# Editing a nanobody against a YCII-related domain-containing protein

Target, a YCII-related domain-containing protein from Eubacteriales: MQFIVKAYDGAGMLDKRMEVRPRHLEGMSKLGDHIICAGGLLDDEGKMKGSALILDFDSRKELDDYLANEPYVLEKVWEKIEVDNINVVIANGINK

Starting nanobody, numbered sequentially along its chain: EVQLVESGGGLVQAGGSLRLSCVASGIMTDDREAAWYRQPPGNERDWVATIFGENTYYADSVKGRFTVSRDNAKNTLYLQMNSLEPEDTATYYCWDSEYLIWGQGTLVTVSS

A model of the two together, with the target as the first chain:
């Protein structure tokens, strides 16, 4: 099942987001093929204000288990999380 | 295997300046996120500055005093530290997001 996760940082969280970021990226690197794509949400000045993830898990429970251990959740960098089911129809390669 | 090696640390008086360097044995490019962190004695590692493409980001405690930059031809990340304060005393670490690796650190001591 594919999920879109839109996560929004709390006010004033940029410093904390960057402090936690190595742990977040290390956790993401362990997800392997569960990641369809991931990126930062940007404000008008190009600064990070959240994250957008498209993730593939067998169930919502497995997604929720991942989110429960996500460093940005544990450290309260993400204030609000929206989850929807998605069917990715088109994806072009991105080198990042 | 990519390695990061920090240098340029040392003892400096408050108000002084230092420039740190981090040389990568692998290729650094503009589309890679690289950063400086610091660990004050007896404390956790704190974020200092990040460069990602042409964008730079700074912790509030160093804004206006520190400048991060990159020279891709030399595979080198820089941290220019001005107006140093005793609170800036720490071991400074280079970090690269693509390889998820840390350097060994360079010690900066700022005396009052």
């Amino acid at each position: 099942m594919q999920f879109i996760v839109k996560a929004y940082d709390g006010a004033g969280m940029l410093d904390k987001r960057m402090e936690v970021r190595p742990r977040h990226l290390e956790g993401m690197s362990k997800l392997g093929d569960h990641i369809i794509c991931a990126g930062g949400l940007l404000d008008d000045e190009g600064k990070m204000k959240g994250s957008a993830l498209i993730l593939d898990f067998d169930s919502r429970k497995e997604l929720d288990d991942y989110l429960a251990n996500e460093p940005y959740v544990l450290e309260k960098v993400w204030e609000k999380i929206e989850v929807d089911n998605i069917n990715v129809v088109i994806a072009n390669g991105i080198n990042k | 295997e990519v390695q990061l090696v920090e240098s340029g640390g040392g003892l400096v008086q408050a108000g002084g300046s230092l420039r740190l360097s981090c040389v990568a044995s692998g290729i650094m490019t503009d589309d890679r996120e690289a950063a400086w962190y610091r660990q004050p004695p007896g404390n956790e590692r704190d974020w200092v500055a990040t460069i990602f493409g042409e964008n730079t980001y700074y912790a509030d405690s160093v804004k206006g005093r520190f400048t991060v930059s990159r020279d891709n031809a030399k595979n080198t990340l820089y941290l220019q530290m001005n107006s140093l304060e005793p609170e800036d005393t720490a071991t400074y670490y280079c970090w690269d997001s693509e390889y998820l690796i840390w350097g060994q650190g360079t010690l900066v001591t700022v005396s009052s």

All structures and outcomes here are predicted by a model, and none has been measured in an experiment.

## Step 1: T50R and E98Y

The binder's Thr50, in CDR2, rests against target Met18, while Glu98 in CDR3 grazes target Lys96. What happens when they become arginine and tyrosine?

Result: By the model, the variant is about as likely to bind as the starting design, which remains the reference, the best design so far. Arg50 keeps target Met18 and reaches Met48, but sits near the positive Arg21. Tyr98 has no lasting contact. Binder Tyr57 gains target Leu14 and loses a hydrogen bond to the Gly46 backbone, while binder Trp47 loses target Glu19. These gains and losses may cancel.

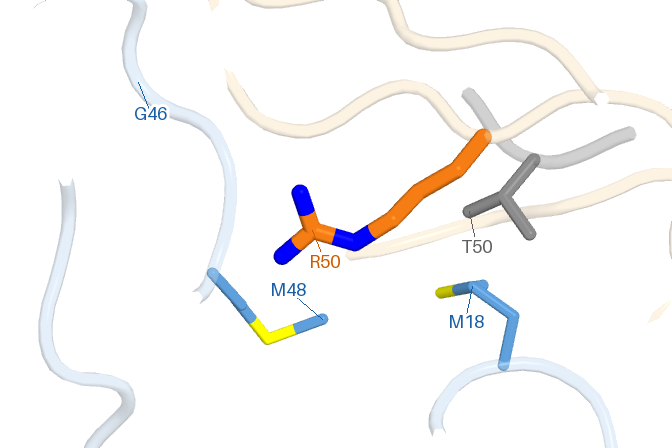
T50R beside target Met18, Gly46 and Met48, with the old side chain gray, the new one orange and target residues blue. The close-ups each come from a single predicted structure, whose polar contacts are dashed; only those that persist from model to model count as bonds in the text.

## Step 2: A34L

Ala34, in the binder's CDR1, has no regular contact with the target. What does the larger leucine do here?

Result: The model finds this design more likely to bind, and A34L enters the reference. Leu34 also stays off the target, so contacts do not explain the gain. Better packing within the nanobody is one possibility.

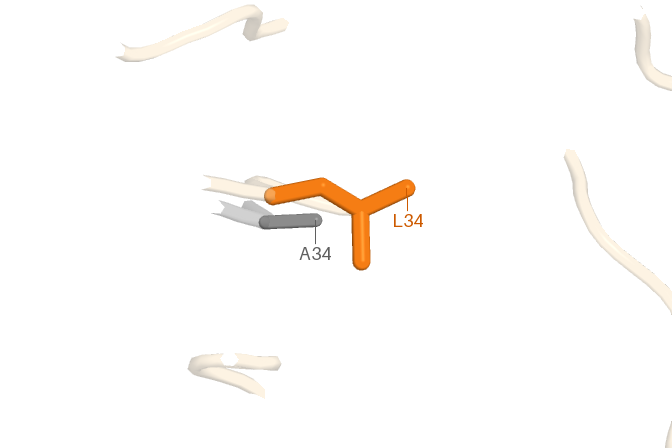
A34L, with no target residue near enough to draw.

## Step 3: D31E and Y58F

In CDR1, Asp31 lies against target Lys96, and in CDR2, Tyr58 just brushes target Asp15. How does the design respond to a longer acid and a ring without its hydroxyl?

Result: The predicted chance of binding hardly moves, and neither edit is kept. Glu31 lets go of target Lys96, while Phe58 still brushes target Asp15. Neither the lost contact nor the hydroxyl appears essential.

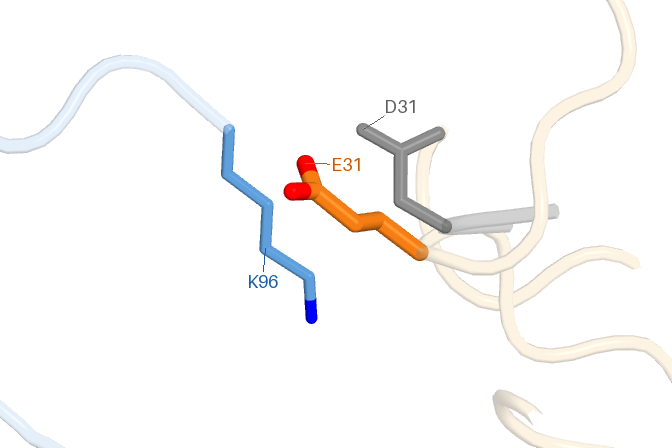
D31E near target Lys96.

## Step 4: R32H

Arg32 in CDR1 has no consistent partner on the target. Does a shorter, mostly uncharged histidine make a difference?

Result: Binding is about equally likely in the model, so the reference stands. His32 finds no partner either, which fits a position outside the interface.

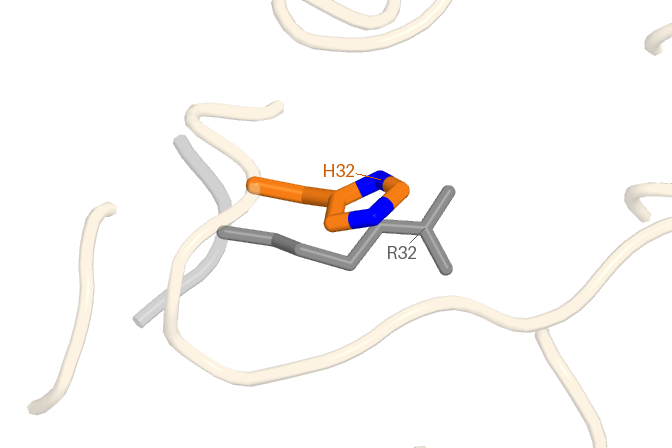
R32H, with no target residue in drawing range.

## Step 5: S97W

The small Ser97 in CDR3 lightly touches target Leu25. What follows from placing tryptophan next to this hydrophobic residue?

Result: This variant is far less likely to bind, by the model, and is dropped. It cannot be placed reliably on the target, so its contacts are unknown. The indole ring may need more room than the position offers.

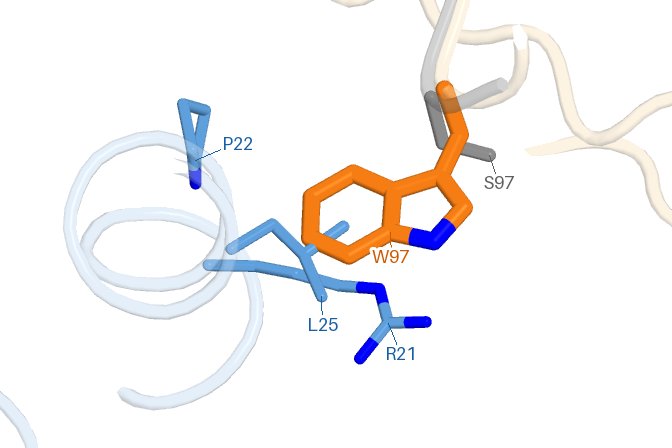
S97W laid onto the earlier design's pose, with target Arg21, Pro22 and Leu25.

## Step 6: W95L and S97I

Trp95 in CDR3 lies across target Pro22 and Leu25, and binder Ser97 grazes that same leucine. How do leucine and isoleucine fare in their places?

Result: The model makes binding far less likely, and both edits are discarded. Ile97 now presses on target Leu25, but Leu95 keeps only target Pro22. Binder Glu33 also stops packing against target Arg21. Losing the broad ring, crowding position 97, or both could be responsible.

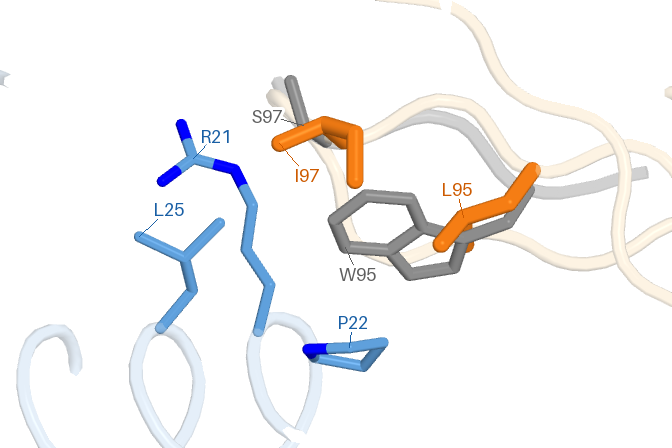
W95L and S97I with target Arg21, Pro22 and Leu25.

## Step 7: L100F

Leu100 in CDR3 sits against target Leu25. What if it becomes the aromatic phenylalanine?

Result: The design is less likely to bind according to the model, so Leu100 stays. Phe100 keeps target Leu25 and extends to Glu26 and Ser29. Those polar residues may be poor partners for a hydrophobic ring, so a wider contact need not help.

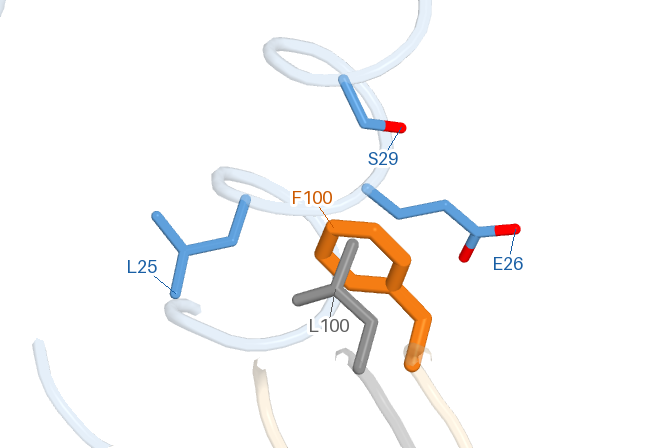
L100F with target Leu25, Glu26 and Ser29.

## Step 8: E33T, Y58F and L100P

Glu33 in CDR1 packs against target Arg21 and forms a salt bridge with it. Binder Tyr58 skims target Asp15, and binder Leu100 meets target Leu25. What do threonine, phenylalanine and proline do together?

Result: Predicted binding becomes far less likely, with no dependable pose, and the reference is unchanged. Threonine cannot form the salt bridge, and proline may distort CDR3. Both are stronger suspects than Y58F, which was tolerated in step 3.

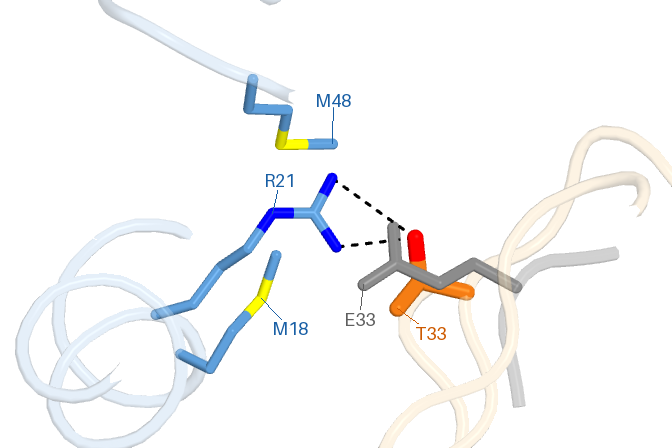
E33T with target Met18, Arg21 and Met48.

## Step 9: T50N

Binder Thr50 rests on target Met18. How does asparagine, similar in size but more polar, compare?

Result: The model rates it less likely to bind, and threonine is retained. Asn50 only grazes target Met18, suggesting that an amide fits this nonpolar side chain less well than threonine with its methyl group.

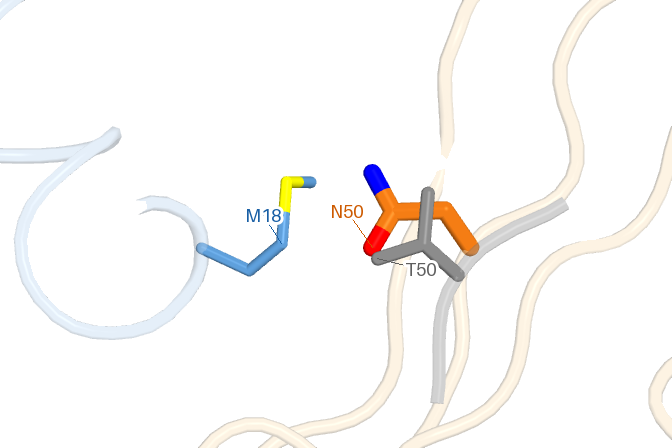
T50N beside target Met18.

## Step 10: F52D and S97A

In the reference, Phe52 in CDR2 makes slight contact with target Lys96, as binder Ser97 does with target Leu25. What comes of an acid at 52 and alanine at 97?

Result: Together they make binding more likely, by the model, and both are carried forward. Asp52 has no stable contact, Ala97 still grazes target Leu25, and binder Trp95 gains packing against target Arg21. Alanine may suit the tight, nonpolar spot, and aspartate may favor the nearby lysine, but neither edit can be credited alone.

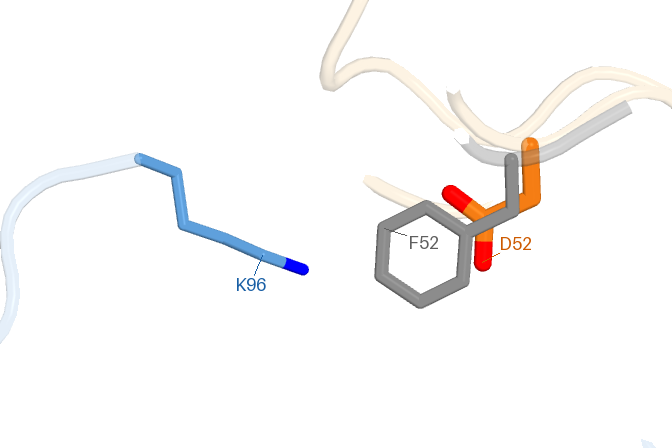
F52D near target Lys96.

## Step 11: T50I and L100Y

Binder Thr50 contacts target Met18, and binder Leu100 now contacts target Leu25 and Glu26. What is the effect of isoleucine and tyrosine?

Result: The pair leaves the design far less likely to bind in the model and is set aside. Ile50 holds target Met18, while Tyr100 keeps target Leu25 and trades Glu26 for Ser29. Binder Tyr57 gains target Met18, but Trp95 loses target Arg21, and framework Asp60 loses its backbone hydrogen bond to target Asp15. These scattered changes suggest that the nanobody shifts on the target.

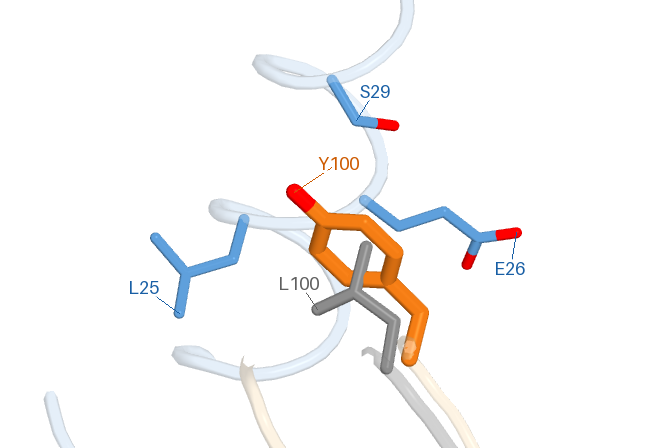
L100Y with target Leu25, Glu26 and Ser29.

## Step 12: M28I, R32H and Y58L

Met28 and Arg32 in CDR1 have no lasting target contacts, and binder Tyr58 only brushes target Asp15. Do isoleucine, histidine and leucine change the picture?

Result: The model sees about the same likelihood of binding, so the reference holds. Ile28 and His32 stay off the target, and Leu58 keeps the faint contact. These peripheral positions seem tolerant.

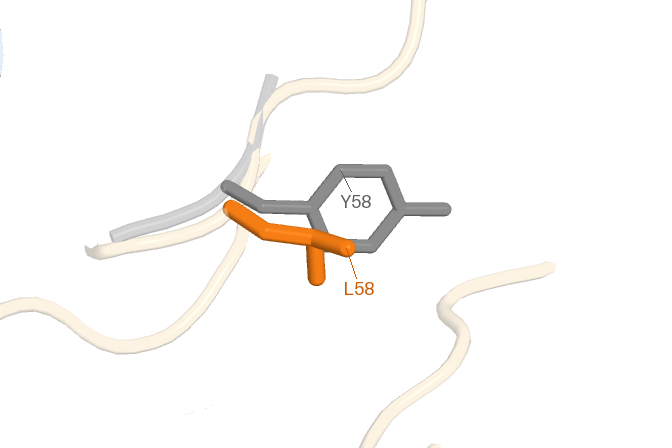
Y58L, with no target residue close enough to show.

## Step 13: D31Y, A59Y and L100H

Binder Asp31 meets target Lys96, Ala59 in CDR2 grazes target Asp15, and binder Leu100 lies on target Leu25 and Glu26. What if each takes a ring?

Result: Binding is less likely, by the model, and no edit is kept. Tyr31 retains target Lys96, Tyr59 packs against target Asp15, and His100 meets target Leu25 and Ser29. Binder Tyr57 takes over target Met18 from Thr50, and the backbone hydrogen bond from binder Asp60 to target Asp15 disappears. That loss or the ring at 100 may account for the decline.

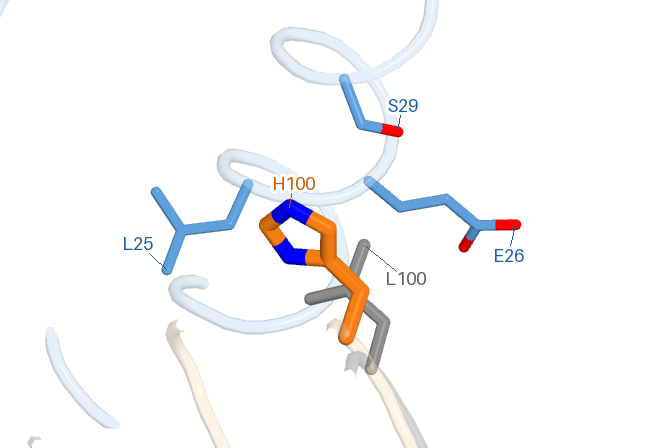
L100H with target Leu25, Glu26 and Ser29.

## Step 14: Y57H and W95N

Tyr57 in CDR2 just reaches target Gly46, while binder Trp95 covers target Arg21, Pro22 and Leu25. How do smaller, more polar residues perform?

Result: The variant is far less likely to bind, the model cannot settle on a pose, and the edits are dropped. Loss of the tryptophan surface is a plausible cause, in line with step 6, although neither step changes Trp95 alone.

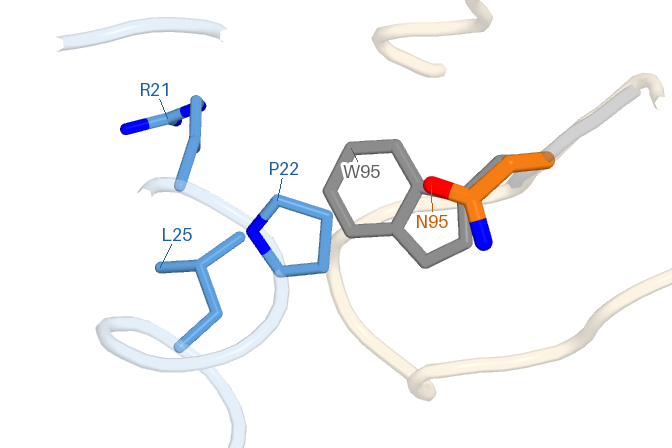
W95N laid onto the earlier design's pose, with target Arg21, Pro22 and Leu25.

## Step 15: E33W and A97L

Binder Glu33 pairs with target Arg21, and binder Ala97 lightly touches target Leu25. What happens with larger hydrophobic residues at both?

Result: By the model, binding is far less likely, and the reference stays. No trustworthy pose emerges. Tryptophan removes the charge needed for the salt bridge, and leucine may crowd position 97, so either could contribute.

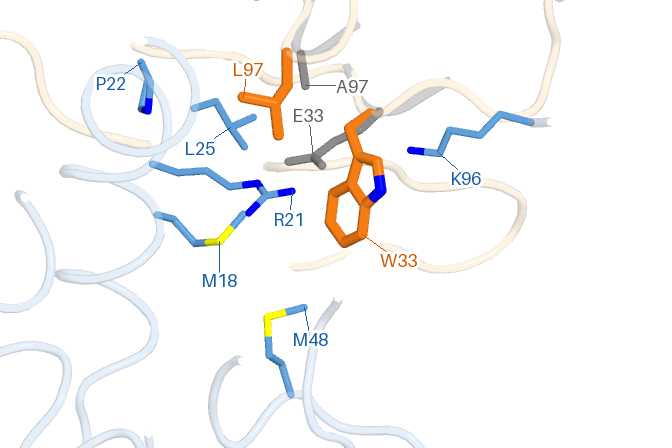
E33W and A97L laid onto the earlier design's pose, with target Met18, Arg21, Pro22, Leu25, Met48 and Lys96.

## Step 16: D31P and T50Y

Binder Asp31 rests against target Lys96, and binder Thr50 against target Met18. Where do proline and tyrosine lead?

Result: They give a design that the model finds less likely to bind, and are not kept. Pro31 only skims target Lys96, while Tyr50 spans target Met18 and Met48. Binder Tyr57 packs against target Gly46, binder Lys63 approaches the like-charged target Lys47, and binder Asp60 loses its backbone hydrogen bond to target Asp15. These polar costs may outweigh the added packing.

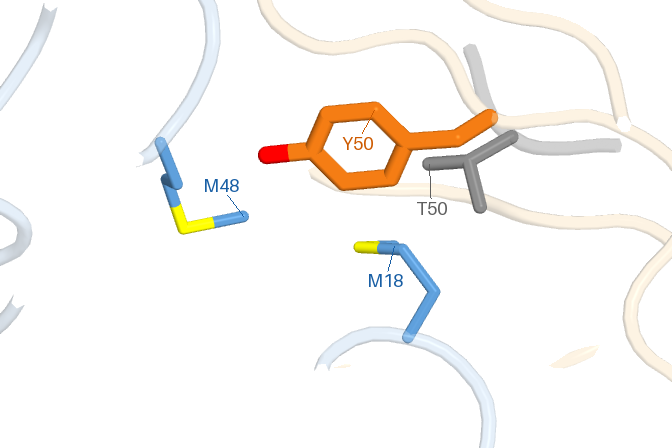
T50Y with target Met18 and Met48.

## Step 17: D31G, R32H and N55I

Binder Asp31 contacts target Lys96, whereas Arg32 in CDR1 and Asn55 in CDR2 have no regular target partners. What do glycine, histidine and isoleucine bring?

Result: The combination is more likely to bind, by the model, and becomes the reference. Gly31 only brushes target Lys96, His32 stays clear, and Ile55 grazes target Glu45 and Gly46. Binder Tyr57 gains target Leu14. R32H alone changed little in step 4, so the gain may come from loop adjustments around positions 31 or 55.

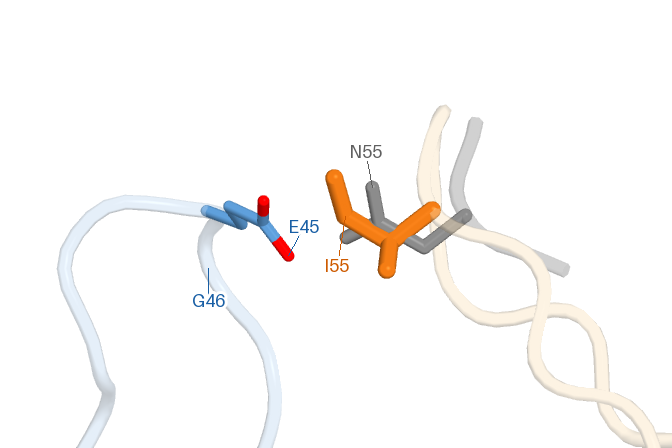
N55I near target Glu45 and Gly46.

## Step 18: T56L, Y57I and A97K

In CDR2, Thr56 skims target Lys47, and Tyr57 lies against target Leu14 and Lys47. Binder Ala97 grazes target Leu25. How does the design take to leucine, isoleucine and lysine?

Result: It becomes far less likely to bind in the model, with no reliable placement, and the edits are discarded. A long, charged residue at 97 fits the earlier signs of crowding, though the CDR2 edits may also matter.

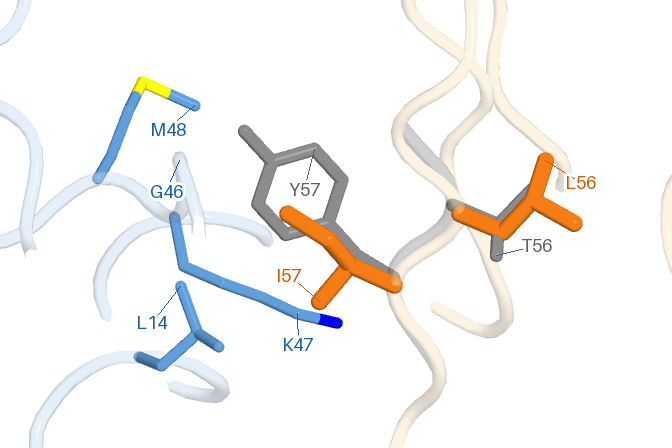
Y57I and T56L laid onto the earlier design's pose, with target Leu14, Gly46, Lys47 and Met48.

## The design with D31G, R32H, A34L, F52D, N55I and S97A

The best design overall is the reference from step 17. By the model, it is far more likely to bind than the starting nanobody. Its interface is confidently predicted and includes a salt bridge from binder Asp52 to target Lys96.

Final sequence: EVQLVESGGGLVQAGGSLRLSCVASGIMTDGHELAWYRQPPGNERDWVATIDGEITYYADSVKGRFTVSRDNAKNTLYLQMNSLEPEDTATYYCWDAEYLIWGQGTLVTVSS

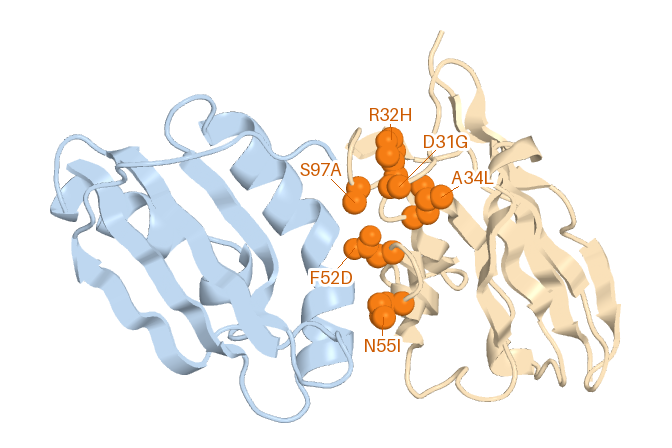
The whole final complex, with the target pale blue, the binder pale orange and side chains that differ from the start as orange spheres.

## What does this target want from a binder?

The predictions favor a close fit to the target's helical surface around Met18, Arg21, Pro22 and Leu25. On the binder, that means a broad tryptophan at 95, glutamate at 33 to pair with the arginine, leucine at 100, a compact threonine at 50, and alanine or serine at 97. The evidence for positions 33 and 95 comes only from combined edits.

The framework supplies further contacts that no edit tests directly. Tyr37 and Trp102 rest on target Pro22, and Trp47 covers target Asp15, Met18 and Glu19. Hydrogen bonds link binder Tyr37 to the target's Met18 backbone, and the binder's Asp60 backbone to target Asp15.

The predictions disfavor bulk at binder position 97, rings at 100, asparagine at 50, and combinations that break the Asp60 hydrogen bond. They favor preserving the central contacts while varying residues that touch the target lightly or lie beyond its helical patch.